The chemical problem at this site on a Cyclobacteriaceae nucleotidyltransferase was a mixed surface. An exposed strand edge offered backbone hydrogen bonds, a hydrophobic patch lay between that strand and a helix, and charged loop residues lined the rim. Covering such a surface means burying its greasy parts without leaving polar groups short of partners.

Target sequence: MNFTHPAHQEMLFALIDGQVDFILIGGYAVIYHGYVRTTGDMDVWVKPTNENKEKLLNVFRKLRFDPEGVEIIAKMDFSGVVVFHVGVEPERIDFLSKVQGLNFDEAYNNKASLKVKNFQIPVLRLDDLITNKLLSGRTKDKADVEYLIKINQR

Starting minibinder, 74 residues: MKRKKIKKEFKKYAEKAKEIAKKTGDAEEGDKYINKVAKEFMKKYGKEFQGIIYYSDSNGKIYFYPLFKDLEEQ

This is the structural model for those sequences.
Amino acid sequence: MNFTHPAHQEMLFALIDGQVDFILIGGYAVIYHGYVRTTGDMDVWVKPTNENKEKLLNVFRKLRFDPEGVEIIAKMDFSGVVVFHVGVEPERIDFLSKVQGLNFDEAYNNKASLKVKNFQIPVLRLDDLITNKLLSGRTKDKADVEYLIKINQR
Amino acid sequence: MKRKKIKKEFKKYAEKAKEIAKKTGDAEEGDKYINKVAKEFMKKYGKEFQGIIYYSDSNGKIYFYPLFKDLEEQ
Repeated sequence: MNFTHPAHQEMLFALIDGQVDFILIGGYAVIYHGYVRTTGDMDVWVKPTNENKEKLLNVFRKLRFDPEGVEIIAKMDFSGVVVFHVGVEPERIDFLSKVQGLNFDEAYNNKASLKVKNFQIPVLRLDDLITNKLLSGRTKDKADVEYLIKINQR
Repeated sequence: MKRKKIKKEFKKYAEKAKEIAKKTGDAEEGDKYINKVAKEFMKKYGKEFQGIIYYSDSNGKIYFYPLFKDLEEQ
């Protein structure tokens, strides 16, 4: 399975190689579960620990992000609520520590897996994706839920 | 140095994005503004400018910073 934007694939492979604890969510997870549509941003849910932050910082250093940028992220407390993004649309990547309605460790234990070349990408399981989208209440999320239920349960 | 120039130019737009977010009470409106600016910066500076770091702290204060990559190694 190929990504529309090479920067998204590069980041995912770097996260796997860096042993970052994360789950792919949002529009990519919707596409993984069979809804044929486009997505803009890549949404990455990171384990909310400062140990995981250190792994993520090493990934950013390997990708050659400038030290000032890396230091901004280093000052964040990953045990709390963290939301940031890097890049510019359509190659924007969002990182977040909290997903409404879900617990990271539980979601990670129940994750699906997307195989891309030799990599296994953690992806939010269908039930968790639906739970999060129902809580958000946006029109787009309601449409995603309707379609996902149809194609996976009928 | 090119990064210092880009940071200085970006700062005025970042302040405006913060004002928009504060006025509307909606960080998304500030984000929409600064992402439009970032697209223009990408066209103008490309290789030096790789986007923005956007985040909100636990107090709800928002931050916008220009993101760069080191230029050596092709």

All structures and outcomes here were predicted by computation, and none was measured in an assay. Each round made replacements in the incumbent, meaning the best design up to that point.

## Round 1: I53N, Y54S

Both positions lay in the binder's first strand. Ile53 rested against target Gly69 and Ile72, while Tyr54 lay against target His85 and paired with its backbone. With I53N and Y54S, predicted binding deteriorated versus the incumbent.

The variant could not be placed reliably, so its contacts were unknown. Asparagine and serine offer less nonpolar surface and favor strands less, which may have weakened this edge of the binder.

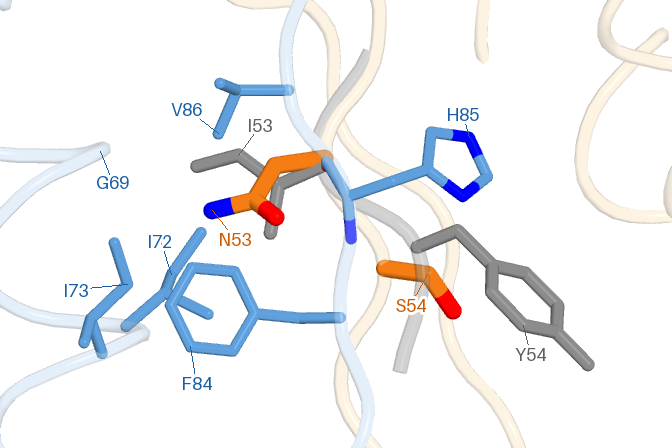
I53N and Y54S overlaid on the earlier design's pose near target Gly69, Ile72 and His85, with old side chains gray, new ones orange and target residues blue. The close-ups each come from a single predicted structure, whose polar contacts are dashed; the description keeps to bonds found in a majority of the models.

## Round 2: D31V, A38I

In the binder's second helix, Asp31 formed a salt bridge with target Arg92, and Ala38 sat against target Val88. Applied to the incumbent, D31V and A38I disfavored modelled binding.

No dependable complex emerged. Valine cannot make the salt bridge, and isoleucine may have crowded Val88, so either replacement could have been responsible.

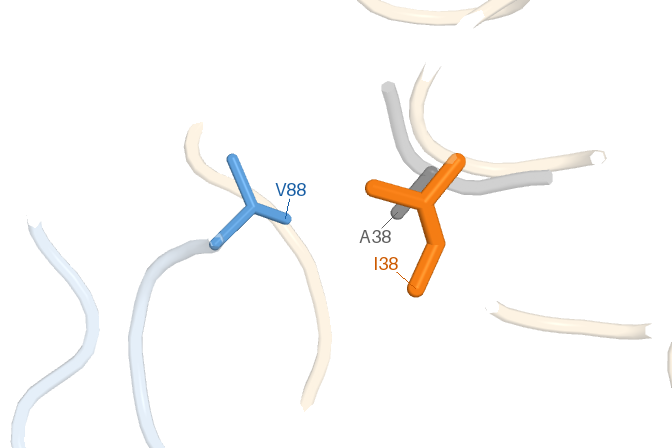
A38I beside target Val88.

## Round 3: I53A, D70N

Binder Ile53 touched the target helix at Gly69 and Ile72. Asp70, in the loop after the binder's second strand, lay against target Arg64 and bonded to it backbone to backbone. Introducing I53A and D70N brought a decline in predicted binding.

The docking became uncertain. Asparagine can keep a backbone bond, so lost packing at position 53 was plausible, but so was the loss of a negative charge near an arginine.

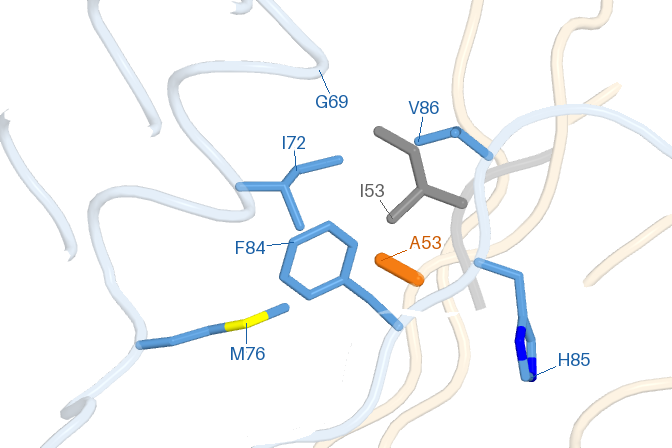
I53A with target Gly69, Ile72, Phe84 and Val86.

## Round 4: R3L, N35P, L67V, E72K

Binder Arg3 grazed target Asp66, and Asn35 grazed target His85 and Arg92. Binder Leu67 nestled against target Phe65 and Val86, while Glu72 formed a salt bridge with target Arg64. Binding was computed for these four replacements, which together hurt it.

No trustworthy contacts were available, but there were several suspects. Proline tends to break a helix, valine has less reach than leucine, and lysine would put a like charge beside Arg64.

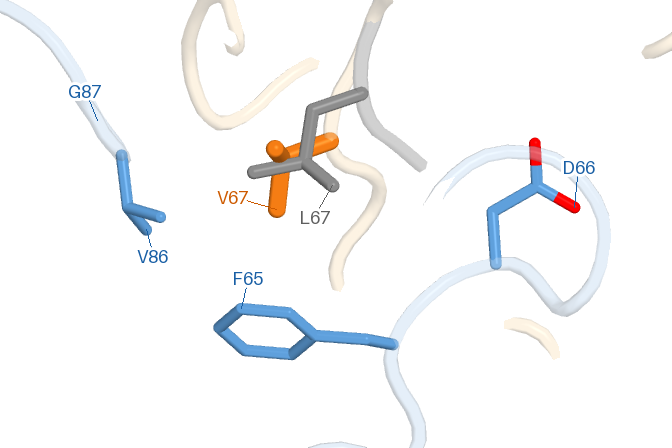
L67V near target Phe65 and Val86.

## Round 5: K7Y, A38Y, I53V, F68Y

Binder Lys7 paired with the charge of target Glu68, Ala38 met target Val88, and Ile53 met target Gly69 and Ile72. Binder Phe68 lay against target Asp66 and hydrogen-bonded to it through the backbone. By prediction, this set probably left the binder holding the target less tightly.

The placement was unresolved. Losing the salt bridge or forcing a ring into an alanine's space could explain the result. The starting design remained the incumbent.

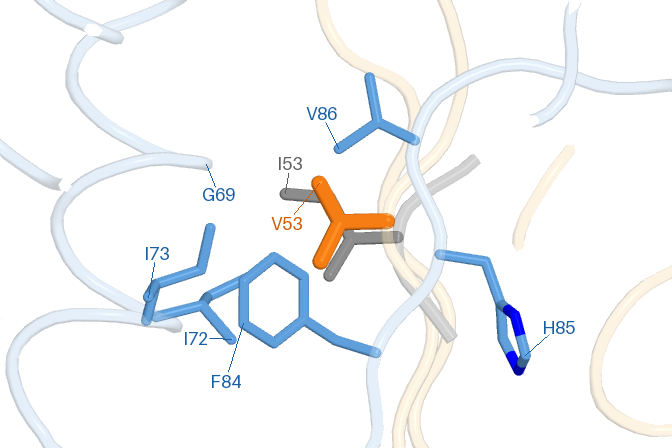
I53V among target Gly69, Ile72, Ile73 and Phe84.

## Round 6: K69Q, E73Q

In the binder's tail, Lys69 leaned on target Arg64, and Glu73 had no lasting target contact. K69Q with E73Q probably improved binding, as modelled, and both were carried forward.

Gln69 still lay against Arg64, and Gln73 just brushed it. Binder Ile52 gained a backbone bond with target Gly87, Gln50 bonded to the backbone of target Leu63, and Asn35 met target Glu89. Some packing against target Asp66, Val86 and Val88 was lost. Removing a positive charge beside Arg64 may have eased repulsion, although neither replacement was tried alone.

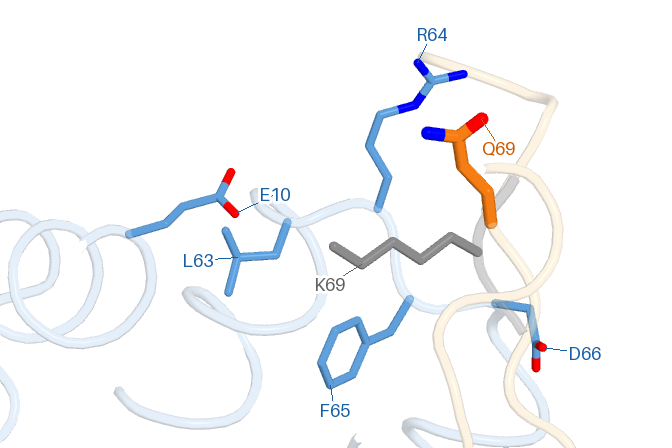
K69Q near target Leu63, Arg64 and Phe65.

## Round 7: Q50E, G51I, Y55F, L67N

Binder Gln50 bonded to target Leu63 and, like binder Leu67, touched target Phe65. Gly51 skimmed target Gly87 and Val88, and Tyr55 covered target Ile72 and Met76. With all four replaced, computed binding deteriorated versus the new incumbent.

The variant found no convincing position. Charged glutamate cannot donate a side-chain hydrogen bond as glutamine does, and asparagine at 67 would bring an amide to a hydrophobic surface. Either might have contributed.

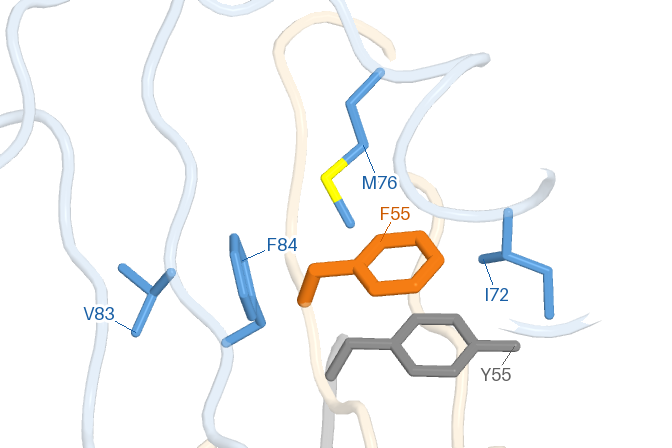
Y55F with target Ile72, Met76, Val83 and Phe84.

## Round 8: K39E, Y55A, Y65F, F68Q

Binder Lys39 only just reached target Val88 and Glu89, Tyr55 covered target Ile72 and Met76, and Phe68 bonded to target Asp66. Binder Tyr65 lay along target Glu68 and Ile72, hydrogen-bonding to Asp66 and the Gly69 backbone. Applied to the incumbent, these replacements strongly disfavored predicted binding.

No reliable arrangement remained. Stripping two aromatic rings and a bonding hydroxyl, while adding an acid near Glu89, probably cost too much at once.

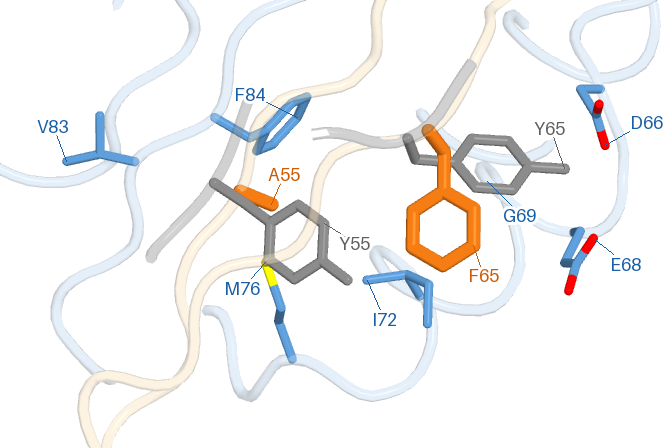
Y65F and Y55A with target Asp66, Gly69, Ile72 and Met76.

## Round 9: I53G, I62W

Binder Ile53 now touched target Gly69 and Val86, whereas Ile62, in the second strand, made no consistent contact. Introducing I53G and I62W produced a steep decline in expected binding.

The complex was too uncertain to read. With position 53 facing the hydrophobic patch in this incumbent, glycine may have left a cavity and loosened the strand. The tryptophan's effect could not be separated.

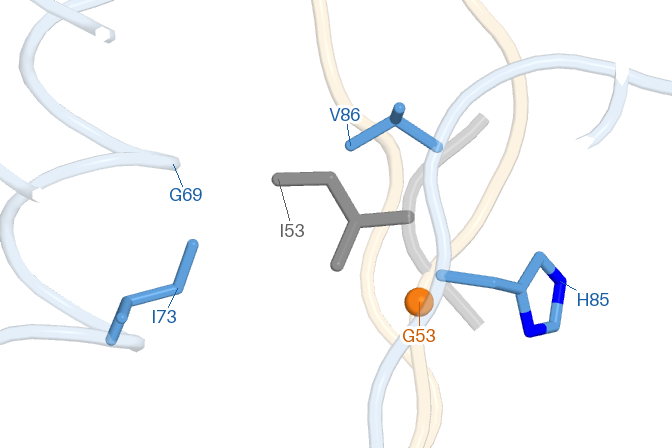
I53G near target Gly69, Ile73, His85 and Val86.

## Round 10: K39M, F49I

Binder Lys39 and Phe49 both made glancing contact with target Val88, and Lys39 also with Glu89. Binding was modelled for K39M and F49I, which hurt it badly.

The variant had no credible placement, and such light contacts did not explain so large a loss. Phe49 may have supported the binder's own fold.

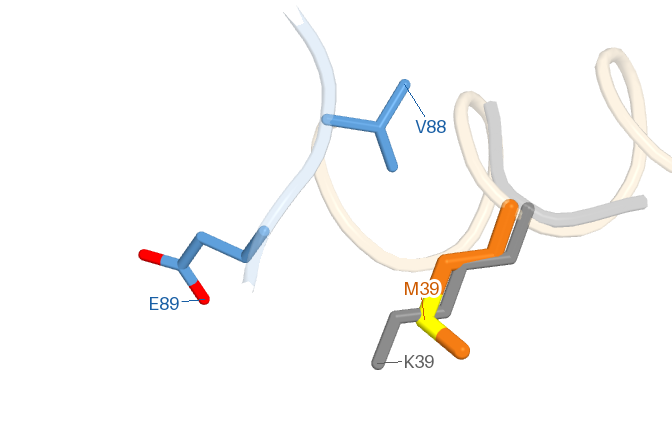
K39M overlaid on the earlier design's pose beside target Val88 and Glu89.

## Round 11: G51V, I52L

In the binder's first strand, Gly51 skimmed target Gly87 and Val88, while Ile52 held the backbone bond to Gly87. G51V and I52L probably left the binder gripping more tightly in the prediction, and the variant became the incumbent.

The strand pairing moved by one residue. Val51 now bonded to target Gly87, and binder Ile53 paired with target His85, giving up its contacts with Gly69 and Val86. Leu52 settled against target Ile72, Ile73 and Phe84. Binder Lys39 also gained a salt bridge to target Glu89, while Gln50 lost its bond to target Leu63.

Neighboring side chains in a strand point in opposite directions, so such a shift changes their jobs. Valine's preference for strands and leucine's fit in the patch may together have favored the new register.

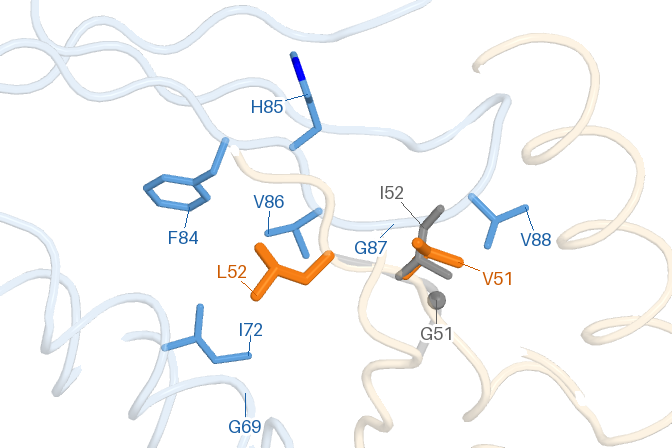
G51V and I52L with target Ile72, Phe84, His85 and Gly87.

## Round 12: Y55F, D70N

Binder Tyr55 now rested on target Val83, and Asp70 lay against target Arg64, hydrogen-bonding through its backbone. Y55F with D70N probably impaired binding, and the computed loss was large.

No clear docking survived. Both replacements had appeared in earlier losing sets, but never alone. The hydroxyl at 55, the charge at 70, or both may have mattered, however conservative the changes looked.

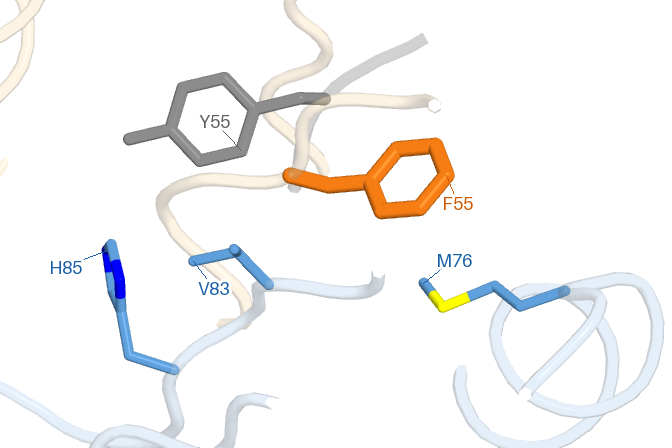
Y55F near target Met76, Val83 and His85.

## Round 13: K39Q, I53G, P66A, L67M

Binder Lys39 formed a salt bridge with target Glu89, and Ile53 paired with and touched target His85. In the binder's second strand, Pro66 grazed target Asp66, and Leu67 met target Phe65 and Gly69. With these four replacements, predicted binding improved over the incumbent, and all were kept.

Gln39 touched target Val88 and bonded to the Glu89 backbone. Met67 retained leucine's partners and reached target Val70, while Gly53 preserved the His85 pairing. Binder Tyr55 gained a backbone bond with target Val83, though Tyr65 lost its bond to target Asp66.

I53G had been part of a large loss in round 9. It was probably tolerable now because Leu52 had taken over the hydrophobic patch, leaving position 53 mainly a backbone role.

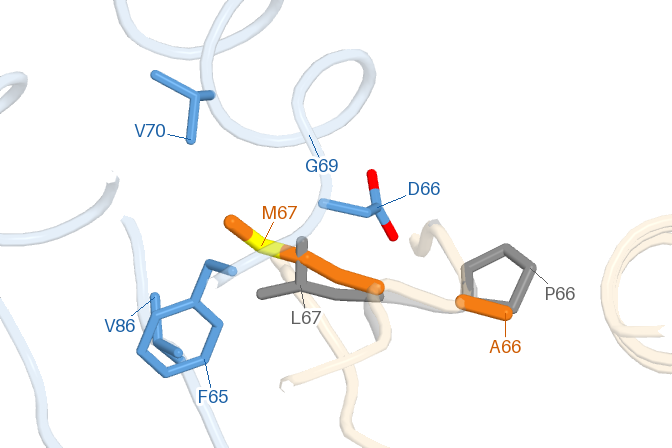
L67M and P66A with target Phe65, Asp66, Gly69 and Val70.

## Round 14: Y54Q, G60K

Binder Tyr54 spanned target Ile72, Met76 and Phe84, while Gly60 had no regular target partner. Applied to the incumbent, Y54Q and G60K favored modelled binding and were carried forward.

Gln54 kept only the Met76 contact, and Lys60 found no partner. However, binder Tyr55 now lay against target Phe84 and His85 and hydrogen-bonded to the latter. A slimmer residue at 54 may have let its neighbor settle closer, though an indirect effect of Lys60 remained possible.

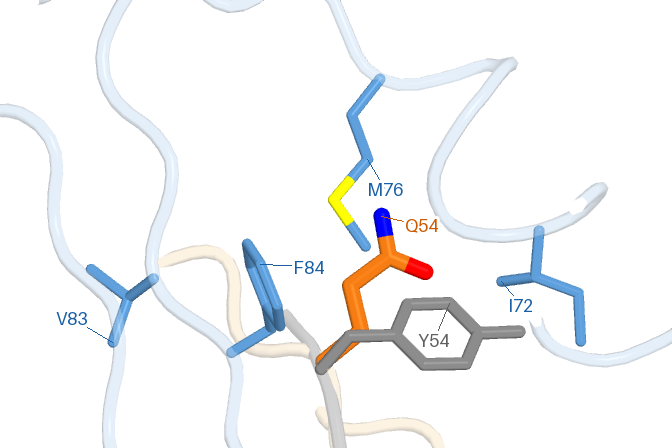
Y54Q beside target Ile72, Met76 and Phe84.

## Round 15: K11R, Y55W, I62W, E72A

Binder Tyr55 ran along target Val83, Phe84 and His85, and Glu72 leaned on target Arg64. Binder Lys11 and Ile62 had no persistent target contacts. Introducing the four replacements gave an improvement in predicted binding and a new incumbent.

Trp55 kept the packing and backbone bond with Val83, while Trp62 now covered His85. Binder Asp31 gained a hydrogen bond to that histidine, and Asp57 reached target Val81. Arg11 stayed out of the interface, Ala72 hardly met Arg64, and binder Val51 lost touch with target Val88. The large ring at 62 plausibly bridged a gap that isoleucine could not, although its contribution was not isolated.

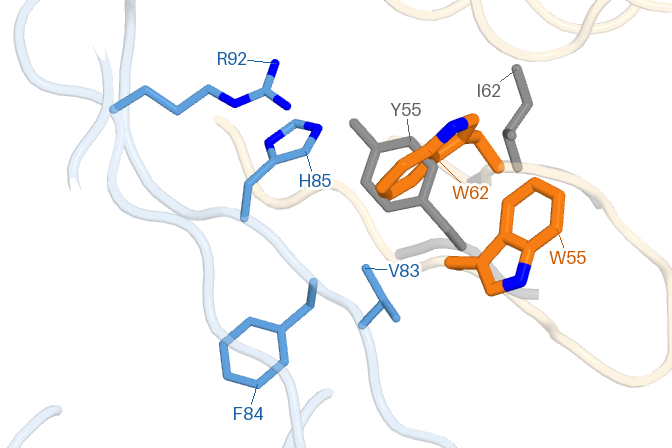
Y55W and I62W with target Val83, Phe84, His85 and Arg92.

## Round 16: N35R, F49V, L52Y, M67Y

Binder Asn35 hydrogen-bonded to target Glu89 and Arg92, and Phe49 touched target Val88. Leu52 sat among target Gly69, Ile72, Ile73 and Phe84, and Met67 against target Phe65, Gly69 and Val86. Binding was computed for this set, which hurt it severely, so the incumbent stayed.

The variant could not be positioned with any certainty. Tyrosines may have been too bulky and polar for the two hydrophobic sites, and arginine at 35 could have repelled Arg92.

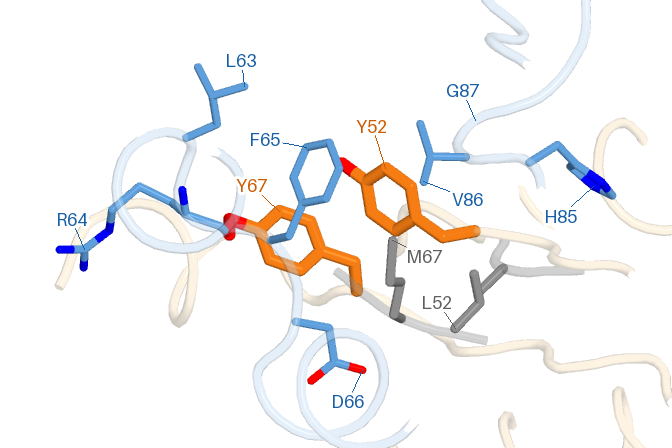
L52Y and M67Y near target Phe65, Asp66, His85 and Val86.

## The resulting design

The best design came from round 15, and its predicted binding was far better than that of the start.

Final sequence: MKRKKIKKEFRKYAEKAKEIAKKTGDAEEGDKYINKVAQEFMKKYGKEFQVLGQWSDSNKKWYFYAMFQDLAQQ

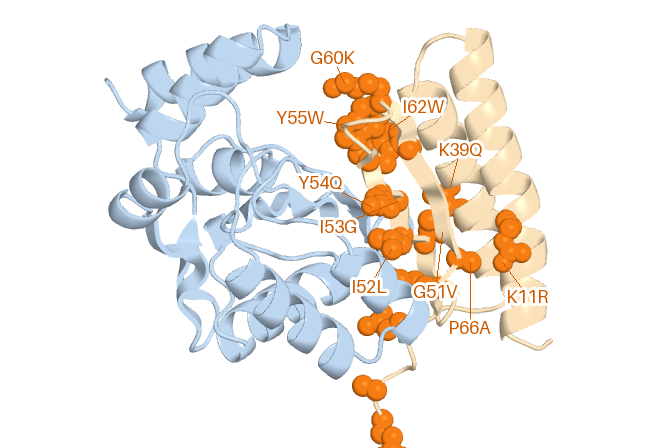
The whole final complex, with the target pale blue, the binder pale orange and side chains that differ from the start as orange spheres.

The predictions favored a binder strand paired along the target's strand edge, with binder positions 51, 53 and 55 bonding to target Gly87, His85 and Val83. In that register, leucine at 52 and methionine at 67 filled the hydrophobic patch, while glycine sufficed at 53 and glutamine at 54. Binder aromatics at 49, 55, 62 and 65 covered target Val88, Val83, His85 and Ile72, respectively.

At the rim, the favored design had a positive residue at binder position 7 for target Asp66 and Glu68, an acid at 31 for target Arg92, and neutral amides at 35, 39 and 69. The backbones of binder Phe68 and Asp70 held target Asp66 and Arg64.

Because replacements always came in groups, the warnings were less certain individually. The predictions argued against shrinking whichever strand residue faced the hydrophobic patch, putting tyrosine at 52 or 67, shortening 67 or enlarging Ala38. They also disfavored sets that removed the ring at 49 or the charge at 70, or that placed positive side chains beside the target's arginines.